# A nanobody against a C_GCAxxG_C_C family protein

The starting design is a 115-residue nanobody that sits across several helices and loops of a C_GCAxxG_C_C family protein from Candidatus Avoscillospira. All structures and outcomes here are computed predictions, and none comes from an assay.

Target sequence: MDSQEKATQLHDAGWNCCQAVLGSCCKRFEMRPEQAFHLGAFFGAGMRCGSVCGAVTGALMALGLAYGDENNRSSRKSHAFLKAFEAEFGHVDCKDLVAPAGMSKKAMCPKYIQFAAKYLEDEFR

Starting nanobody: QVQLVESGGGLVQAGGSLRLSCAASGFTYHIFFMAWYRQAPGKEREWVAAIGDNEPYYKYADSVKGRFTISRDNAKNTVYLQMNSLKPEDTAVYYCYVLDLVEYWGQGTQVTVSA

Numbering is sequential along each chain, without an antibody scheme. The binder's CDR1 lies against target W15 and the stretch from R32 to F37, and CDR2 meets target A13 and G14. CDR3 reaches from target M1 and K6 to K27 and the loop beyond it. Binder framework residues Y37, W47 and W105 also touch the target.

Each step makes substitutions in the parent, the best design so far, and is compared with it.

## Step 1: F33R, L101V, E103T

Binder F33 packs against target A13 and W15. Binder L101 touches target E30 and M31 and shares a backbone hydrogen bond with K27, while binder E103 touches target M1 and forms a salt bridge with K6. The variant ranks far worse and has no reliable pose. Lost packing or the lost charge pair could each be responsible.

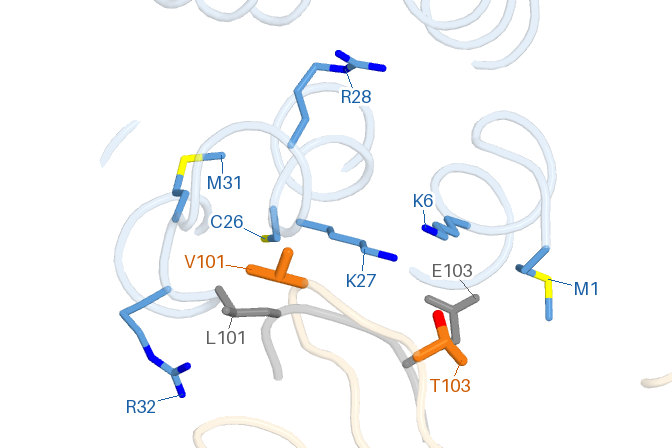
L101V and E103T near target K6, K27 and M31, laid onto the parent's pose, with old side chains gray, new ones orange and target residues blue. Each close-up shows one of several predicted models, with close polar atoms joined by dashes; only those that persist from model to model count as bonds in the text.

## Step 2: Y57S, K59N

Binder Y57 hydrogen-bonds to the backbone of target A13 and G14, and both it and binder K59 rest on G14. The modelled interface deteriorates, leaving the placement uncertain. The shorter side chains may not reach this loop.

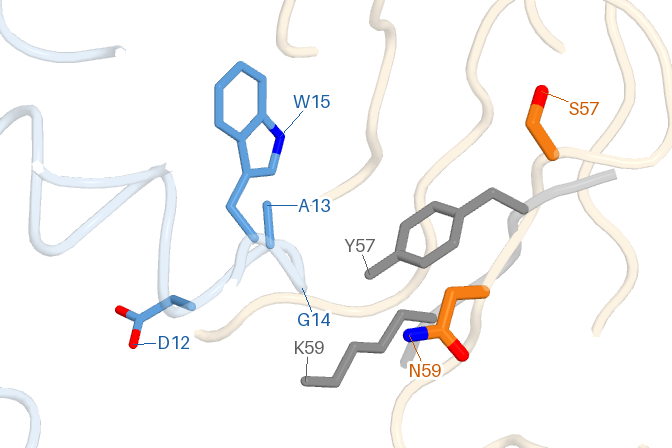
Y57S and K59N beside target D12, A13, G14 and W15.

## Step 3: F33L

This substitution alone replaces the binder ring that lies on target A13 and W15. It ranks far worse, with no dependable pose. This parent appears to rely on the ring's broad surface.

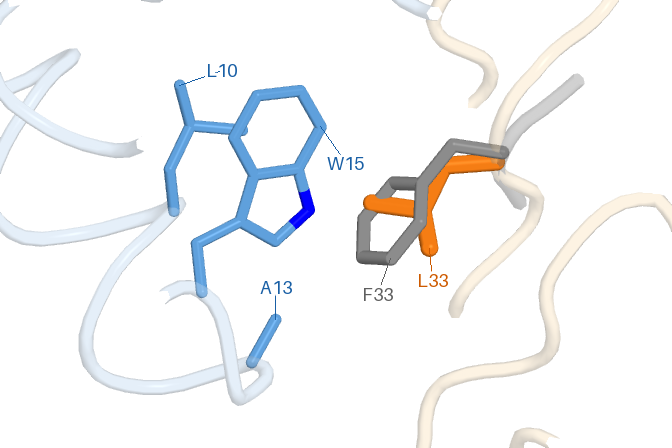
F33L, laid onto the parent's pose, with target L10, A13 and W15.

## Step 4: A50V, E103Q

Binder A50 touches target A13, and binder E103 pairs with target K6. The modelled interface deteriorates sharply and no clear pose emerges. Valine may crowd A13 and glutamine cannot form a salt bridge, but the effects are not separated.

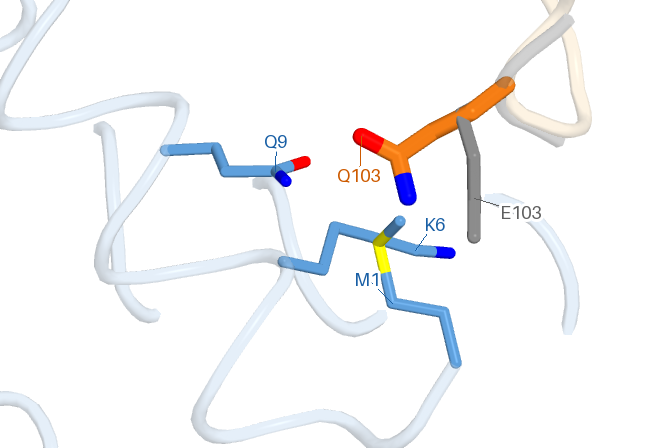
E103Q near target M1, K6 and Q9.

## Step 5: Y29H, L101P, E103R

Binder Y29 rests on target R32, while binder L101 and E103 hold target K27 and K6. The result ranks far worse and cannot be placed with confidence. Proline lacks a backbone NH and restricts the loop, and arginine brings positive charge toward K6. Either could contribute.

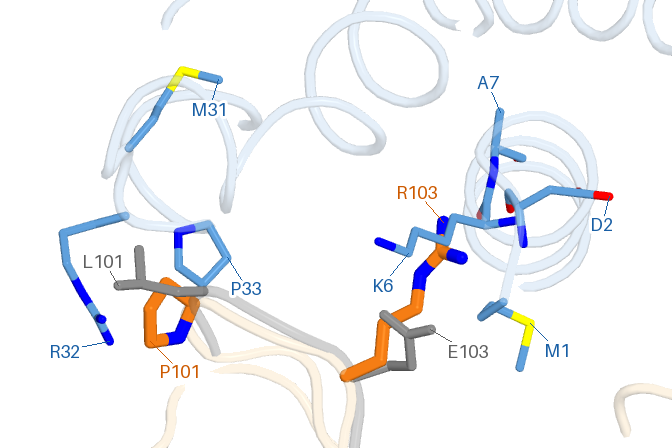
L101P and E103R, laid onto the parent's pose, near target K6, M31 and R32.

## Step 6: A50G, K59S

Binder A50 and K59 cover target A13 and G14, respectively. Trimming both gives a design that ranks worse, its pose unresolved. Less surface against these small target residues is a plausible cause.

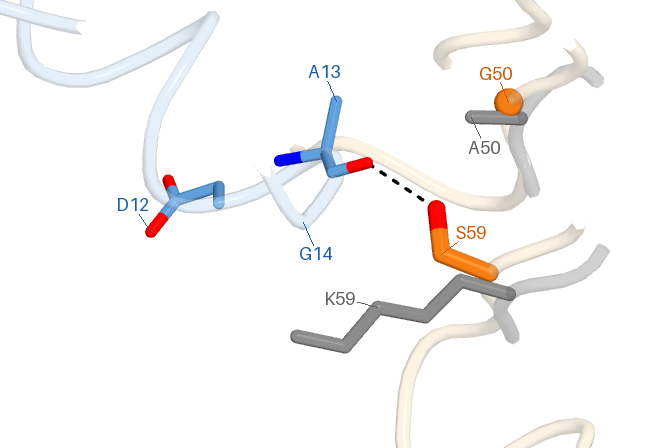
A50G and K59S beside target D12, A13 and G14.

## Step 7: F33L, L99A, L101F

Binder L99 sits among target L10, W15 and P33, binder F33 also touches W15, and binder L101 lies on target E30 and M31. The modelled interface deteriorates greatly, with no trustworthy pose. F33L already does this alone, so little can be learned about the other substitutions.

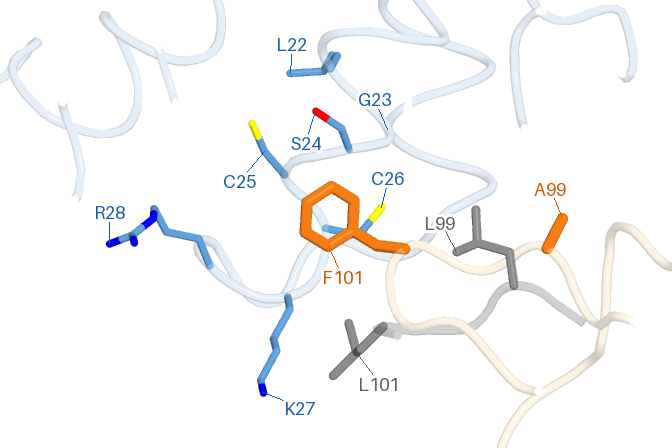
L99A and L101F, laid onto the parent's pose, near target G23, C26 and K27.

## Step 8: L101Q

Binder L101 lays its nonpolar side chain against target E30 and M31. With glutamine there, the design ranks far worse and finds no convincing placement. Glutamine could still make the backbone bond to target K27, so the loss probably reflects a need for hydrophobic packing.

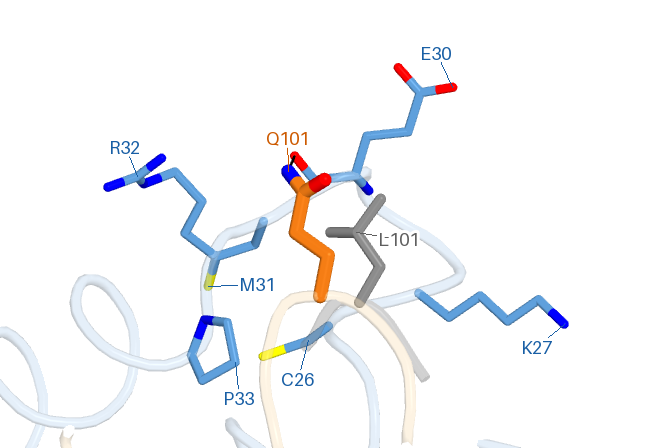
L101Q near target C26, K27, E30 and M31.

## Step 9: F32W, Y57V, E103R

Binder F32 packs against target P33, E34 and F37, binder Y57 bonds to the target backbone at A13 and G14, and binder E103 pairs with target K6. This combination ranks far worse, so the starting design remains the parent. Without a reliable pose, added bulk, lost hydrogen bonds and reversed charge are all possible causes.

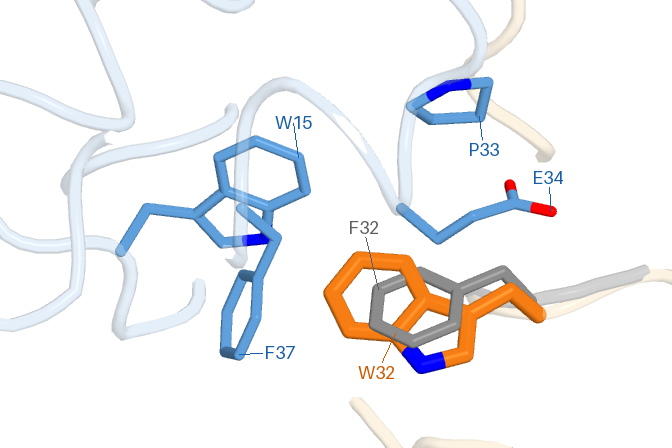
F32W, laid onto the parent's pose, with target W15, P33, E34 and F37.

## Step 10: G52L

Binder G52, in CDR2, makes no lasting contact with the target. The modelled interface improves, and the variant becomes the parent. Leucine reaches target F37, although binder A50 loses touch with target A13. Covering an aromatic ring where there was no side chain likely explains the gain.

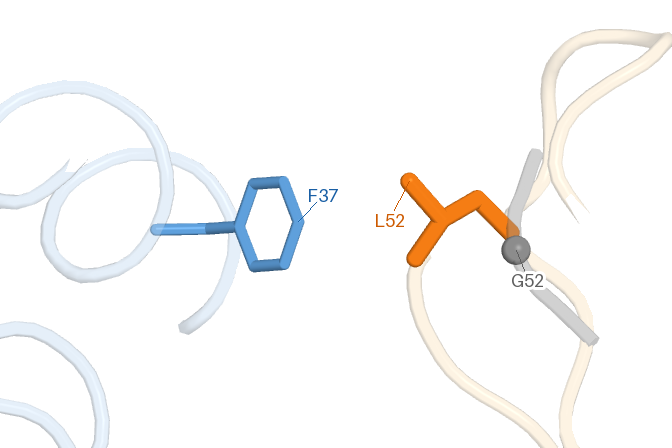
G52L beside target F37.

## Step 11: V102D, E103S

Binder V102 rests on target K27, and binder E103 touches target M1 and pairs with K6. The variant ranks better, and both substitutions are carried forward. D102 forms salt bridges with both lysines, S103 only grazes K6, and binder W105 gains contact with target Q9. Moving the negative charge by one position seems to let it serve both lysines.

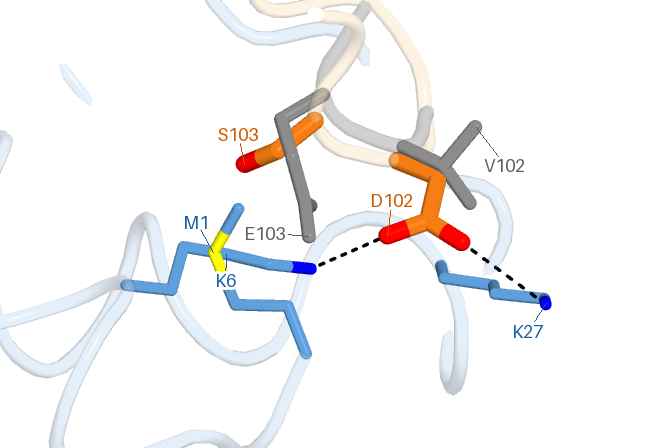
V102D and E103S with target M1, K6 and K27.

## Step 12: Y58I, L99F, L101Y

Binder Y58 has no consistent target contact. Binder L99 touches target L10, W15 and P33, and binder L101 touches target K27 and E30, with a backbone bond to K27. The modelled interface improves, making this the new parent.

F99 keeps the leucine's partners and adds target C26, while Y101 spreads over target C26, K27, E30, M31 and R32. Binder H30 gains a backbone hydrogen bond to target R32, and binder Y97 and S103 engage target Q9. I58 stays clear of the target. The rings probably fill this surface more fully, though no substitution is tested alone.

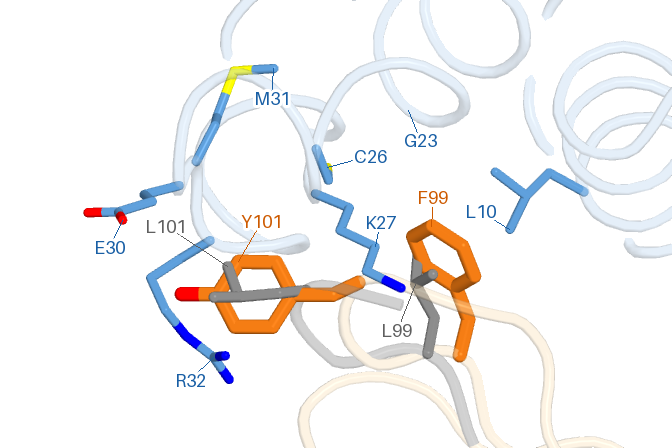
L99F and L101Y among target L10, C26, K27, M31 and R32.

## Step 13: F99L, Y101R, S103D

Binder F99 and Y101 both pack around target C26, and binder S103 hydrogen-bonds to target Q9. The variant ranks far worse. Positions 99 and 101 both lose C26, and R101 also gives up packing on target M31 and R32. Binder D100 loses its salt bridge to R32. New bonds from R101 to the backbone of target E30, and from D103 to target K6, apparently cannot compensate.

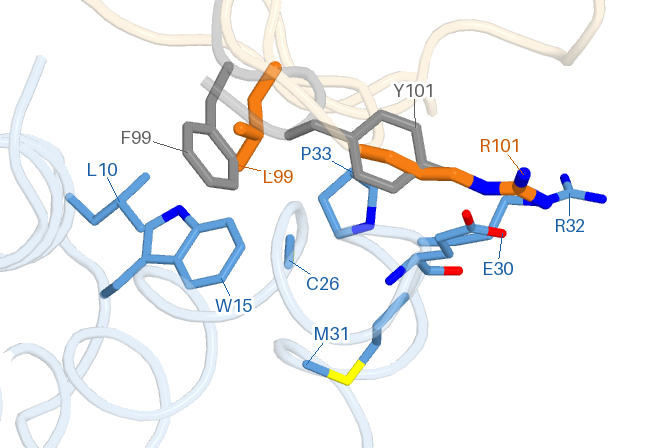
F99L and Y101R near target W15, C26, E30 and R32.

## Step 14: Y29R

Binder Y29 lies against target R32. With arginine there, the ranking is essentially unchanged, and the parent stays. R29 finds no steady partner, and binder H30 and D100 lose their bonds to R32, while binder Y101 gains target P33. The contacts do not show why these changes balance.

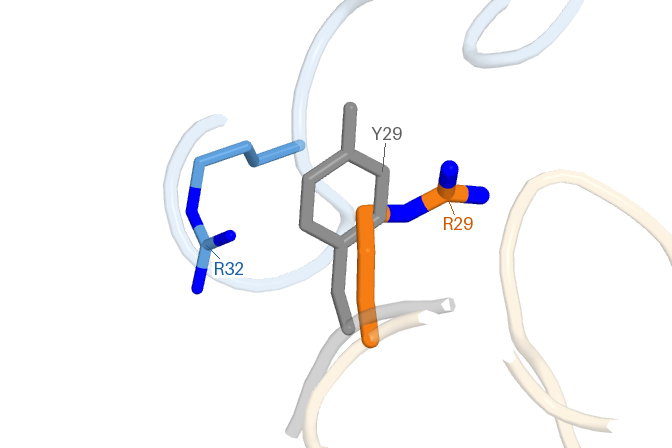
Y29R near target R32.

## Step 15: Y29R, F33L, P56I

Binder Y29 touches target R32, binder F33 touches target A13 and W15, and binder P56 has no regular contact. The design ranks about level with the parent, which is retained.

R29 forms a salt bridge with target E34 despite lying near the like-charged R32, which again loses its bonds to binder H30 and D100. L33 keeps only W15, binder F32 also reaches W15, and I56 makes no steady contact. F33L is tolerated here, unlike in step 3, perhaps because the interface now has more support elsewhere.

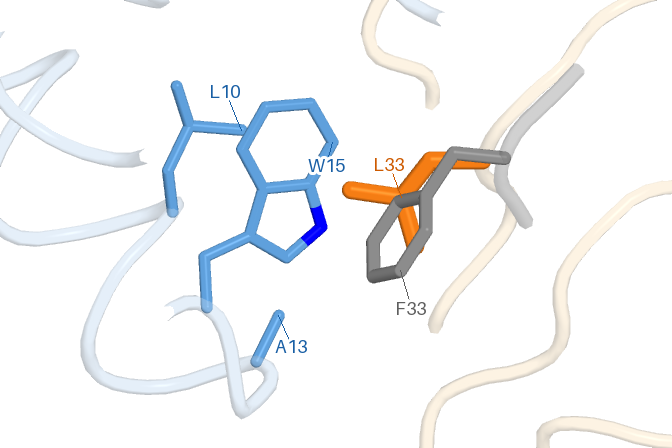
F33L with target L10, A13 and W15.

## Step 16: Y29R, I31V, F33L

Binder Y29 and F33 start from the same contacts, target R32 for one and A13 and W15 for the other, while binder I31 has no stable target partner. This variant ranks better and becomes the parent.

R29 again pairs with target E34, and the same bonds to R32 are lost. L33 rests on A13, binder F32 covers W15, and binder Y37 gains packing on target Q9 and a hydrogen bond to D12. The design differs from step 15 only at positions 31 and 56, neither of which steadily touches the target, so the advantage may be indirect.

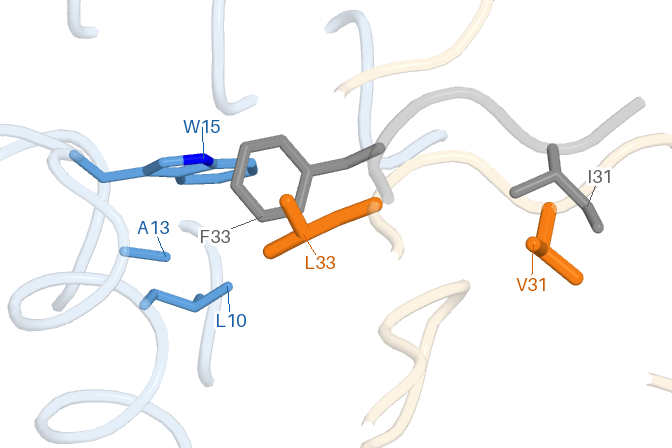
I31V and F33L with target L10, A13 and W15.

## Step 17: S103D

Binder S103 touches target M1 and hydrogen-bonds to Q9. The modelled interface deteriorates. D103 gives up both contacts and lies against target K6 without a salt bridge. Hydrogen bonds from binder Y37 to target D12 and from binder E55 to target H38 also disappear. With binder D102 already serving K6, another acid seems to add little and may shift the pose.

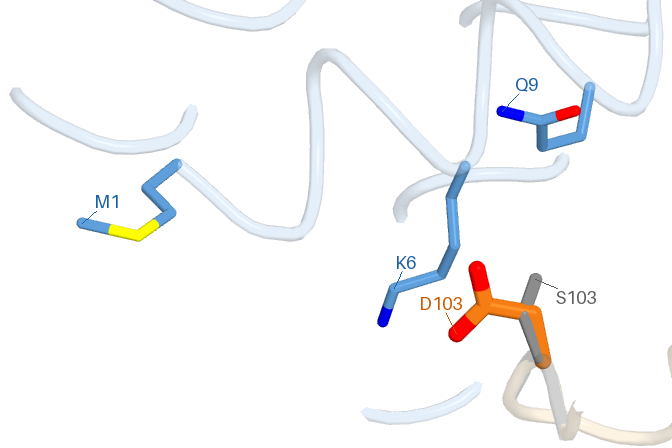
S103D near target M1, K6 and Q9.

## Step 18: R29H, E55Y, D102Q

Binder R29 pairs with target E34, binder E55 hydrogen-bonds to target H38, and binder D102 bridges target K6 and K27. The design ranks far worse. H29 hydrogen-bonds to target R32 instead, Y55 has no steady contact, and Q102 makes just a hydrogen bond to K27. The lost salt bridges are a likely cause, though their shares are unknown.

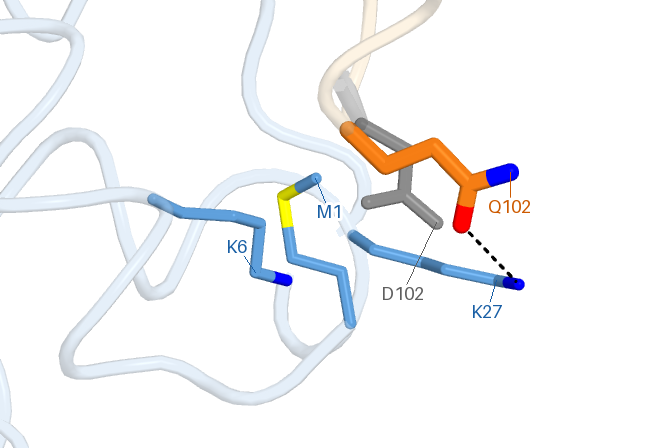
D102Q with target M1, K6 and K27.

## Step 19: R29I

Binder R29 sits close to target R32 and forms its salt bridge with E34. Isoleucine in its place ranks far worse. It only brushes R32, and binder D53 now lies near the like-charged E34. In this parent, arginine probably both pairs with E34 and offsets the negative charge nearby.

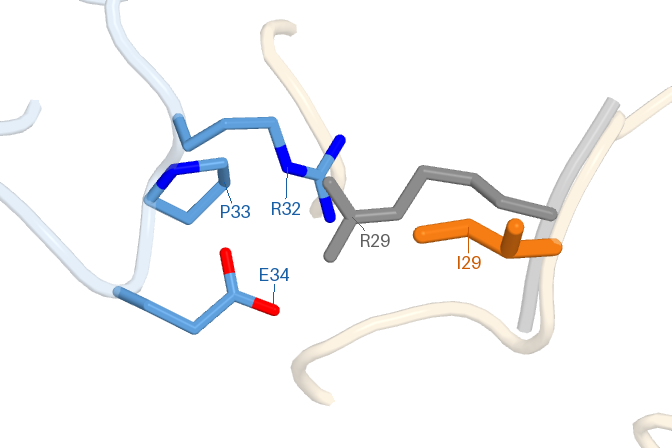
R29I near target R32, P33 and E34.

## The final design

The best design comes from step 16 and carries Y29R, I31V, F33L, G52L, Y58I, L99F, L101Y, V102D and E103S. It ranks far better than the start, and its interface is predicted with confidence.

Final nanobody: QVQLVESGGGLVQAGGSLRLSCAASGFTRHVFLMAWYRQAPGKEREWVAAILDNEPYIKYADSVKGRFTISRDNAKNTVYLQMNSLKPEDTAVYYCYVFDYDSYWGQGTQVTVSA

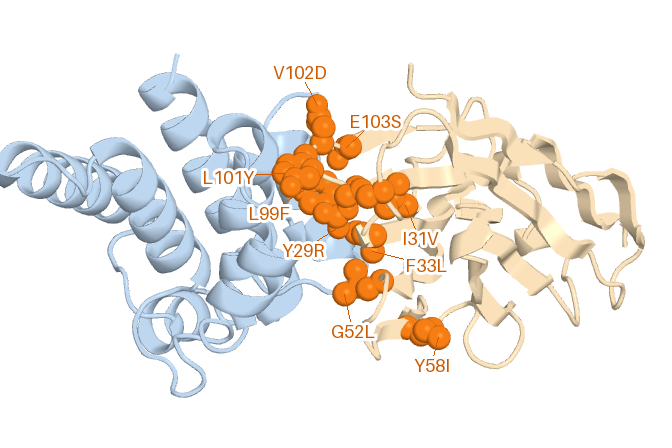
The final complex, with the target pale blue, the binder pale orange and side chains that differ from the start as orange spheres.

## What this target wants

The predictions favor broad hydrophobic coverage. Binder F99 packs among target L10, W15, G23, C26 and P33, while binder Y101 covers C26, K27 and the following loop, an aromatic pair that is supported jointly. Binder F32 and L52 cover target F37, and the leucine improves the ranking on its own.

Around that packing, they favor precisely placed polar groups: an acid at binder 102 between target K6 and K27, a serine at binder 103 for target Q9, and, in the final setting, an arginine at binder 29 for target E34. Binder Y37 and Y57 supply hydrogen bonds along the target stretch from Q9 to W15, and binder E55 meets target H38.

The predictions argue against glutamine at 101, a second acid at 103 and isoleucine in place of R29. Less directly, they discourage arginine at 101 or 103 and shorter side chains at 57 and 99. Position 33 depends on its surroundings: leucine is costly in the starting design and is accommodated only in later ones, where binder F32 also covers target W15.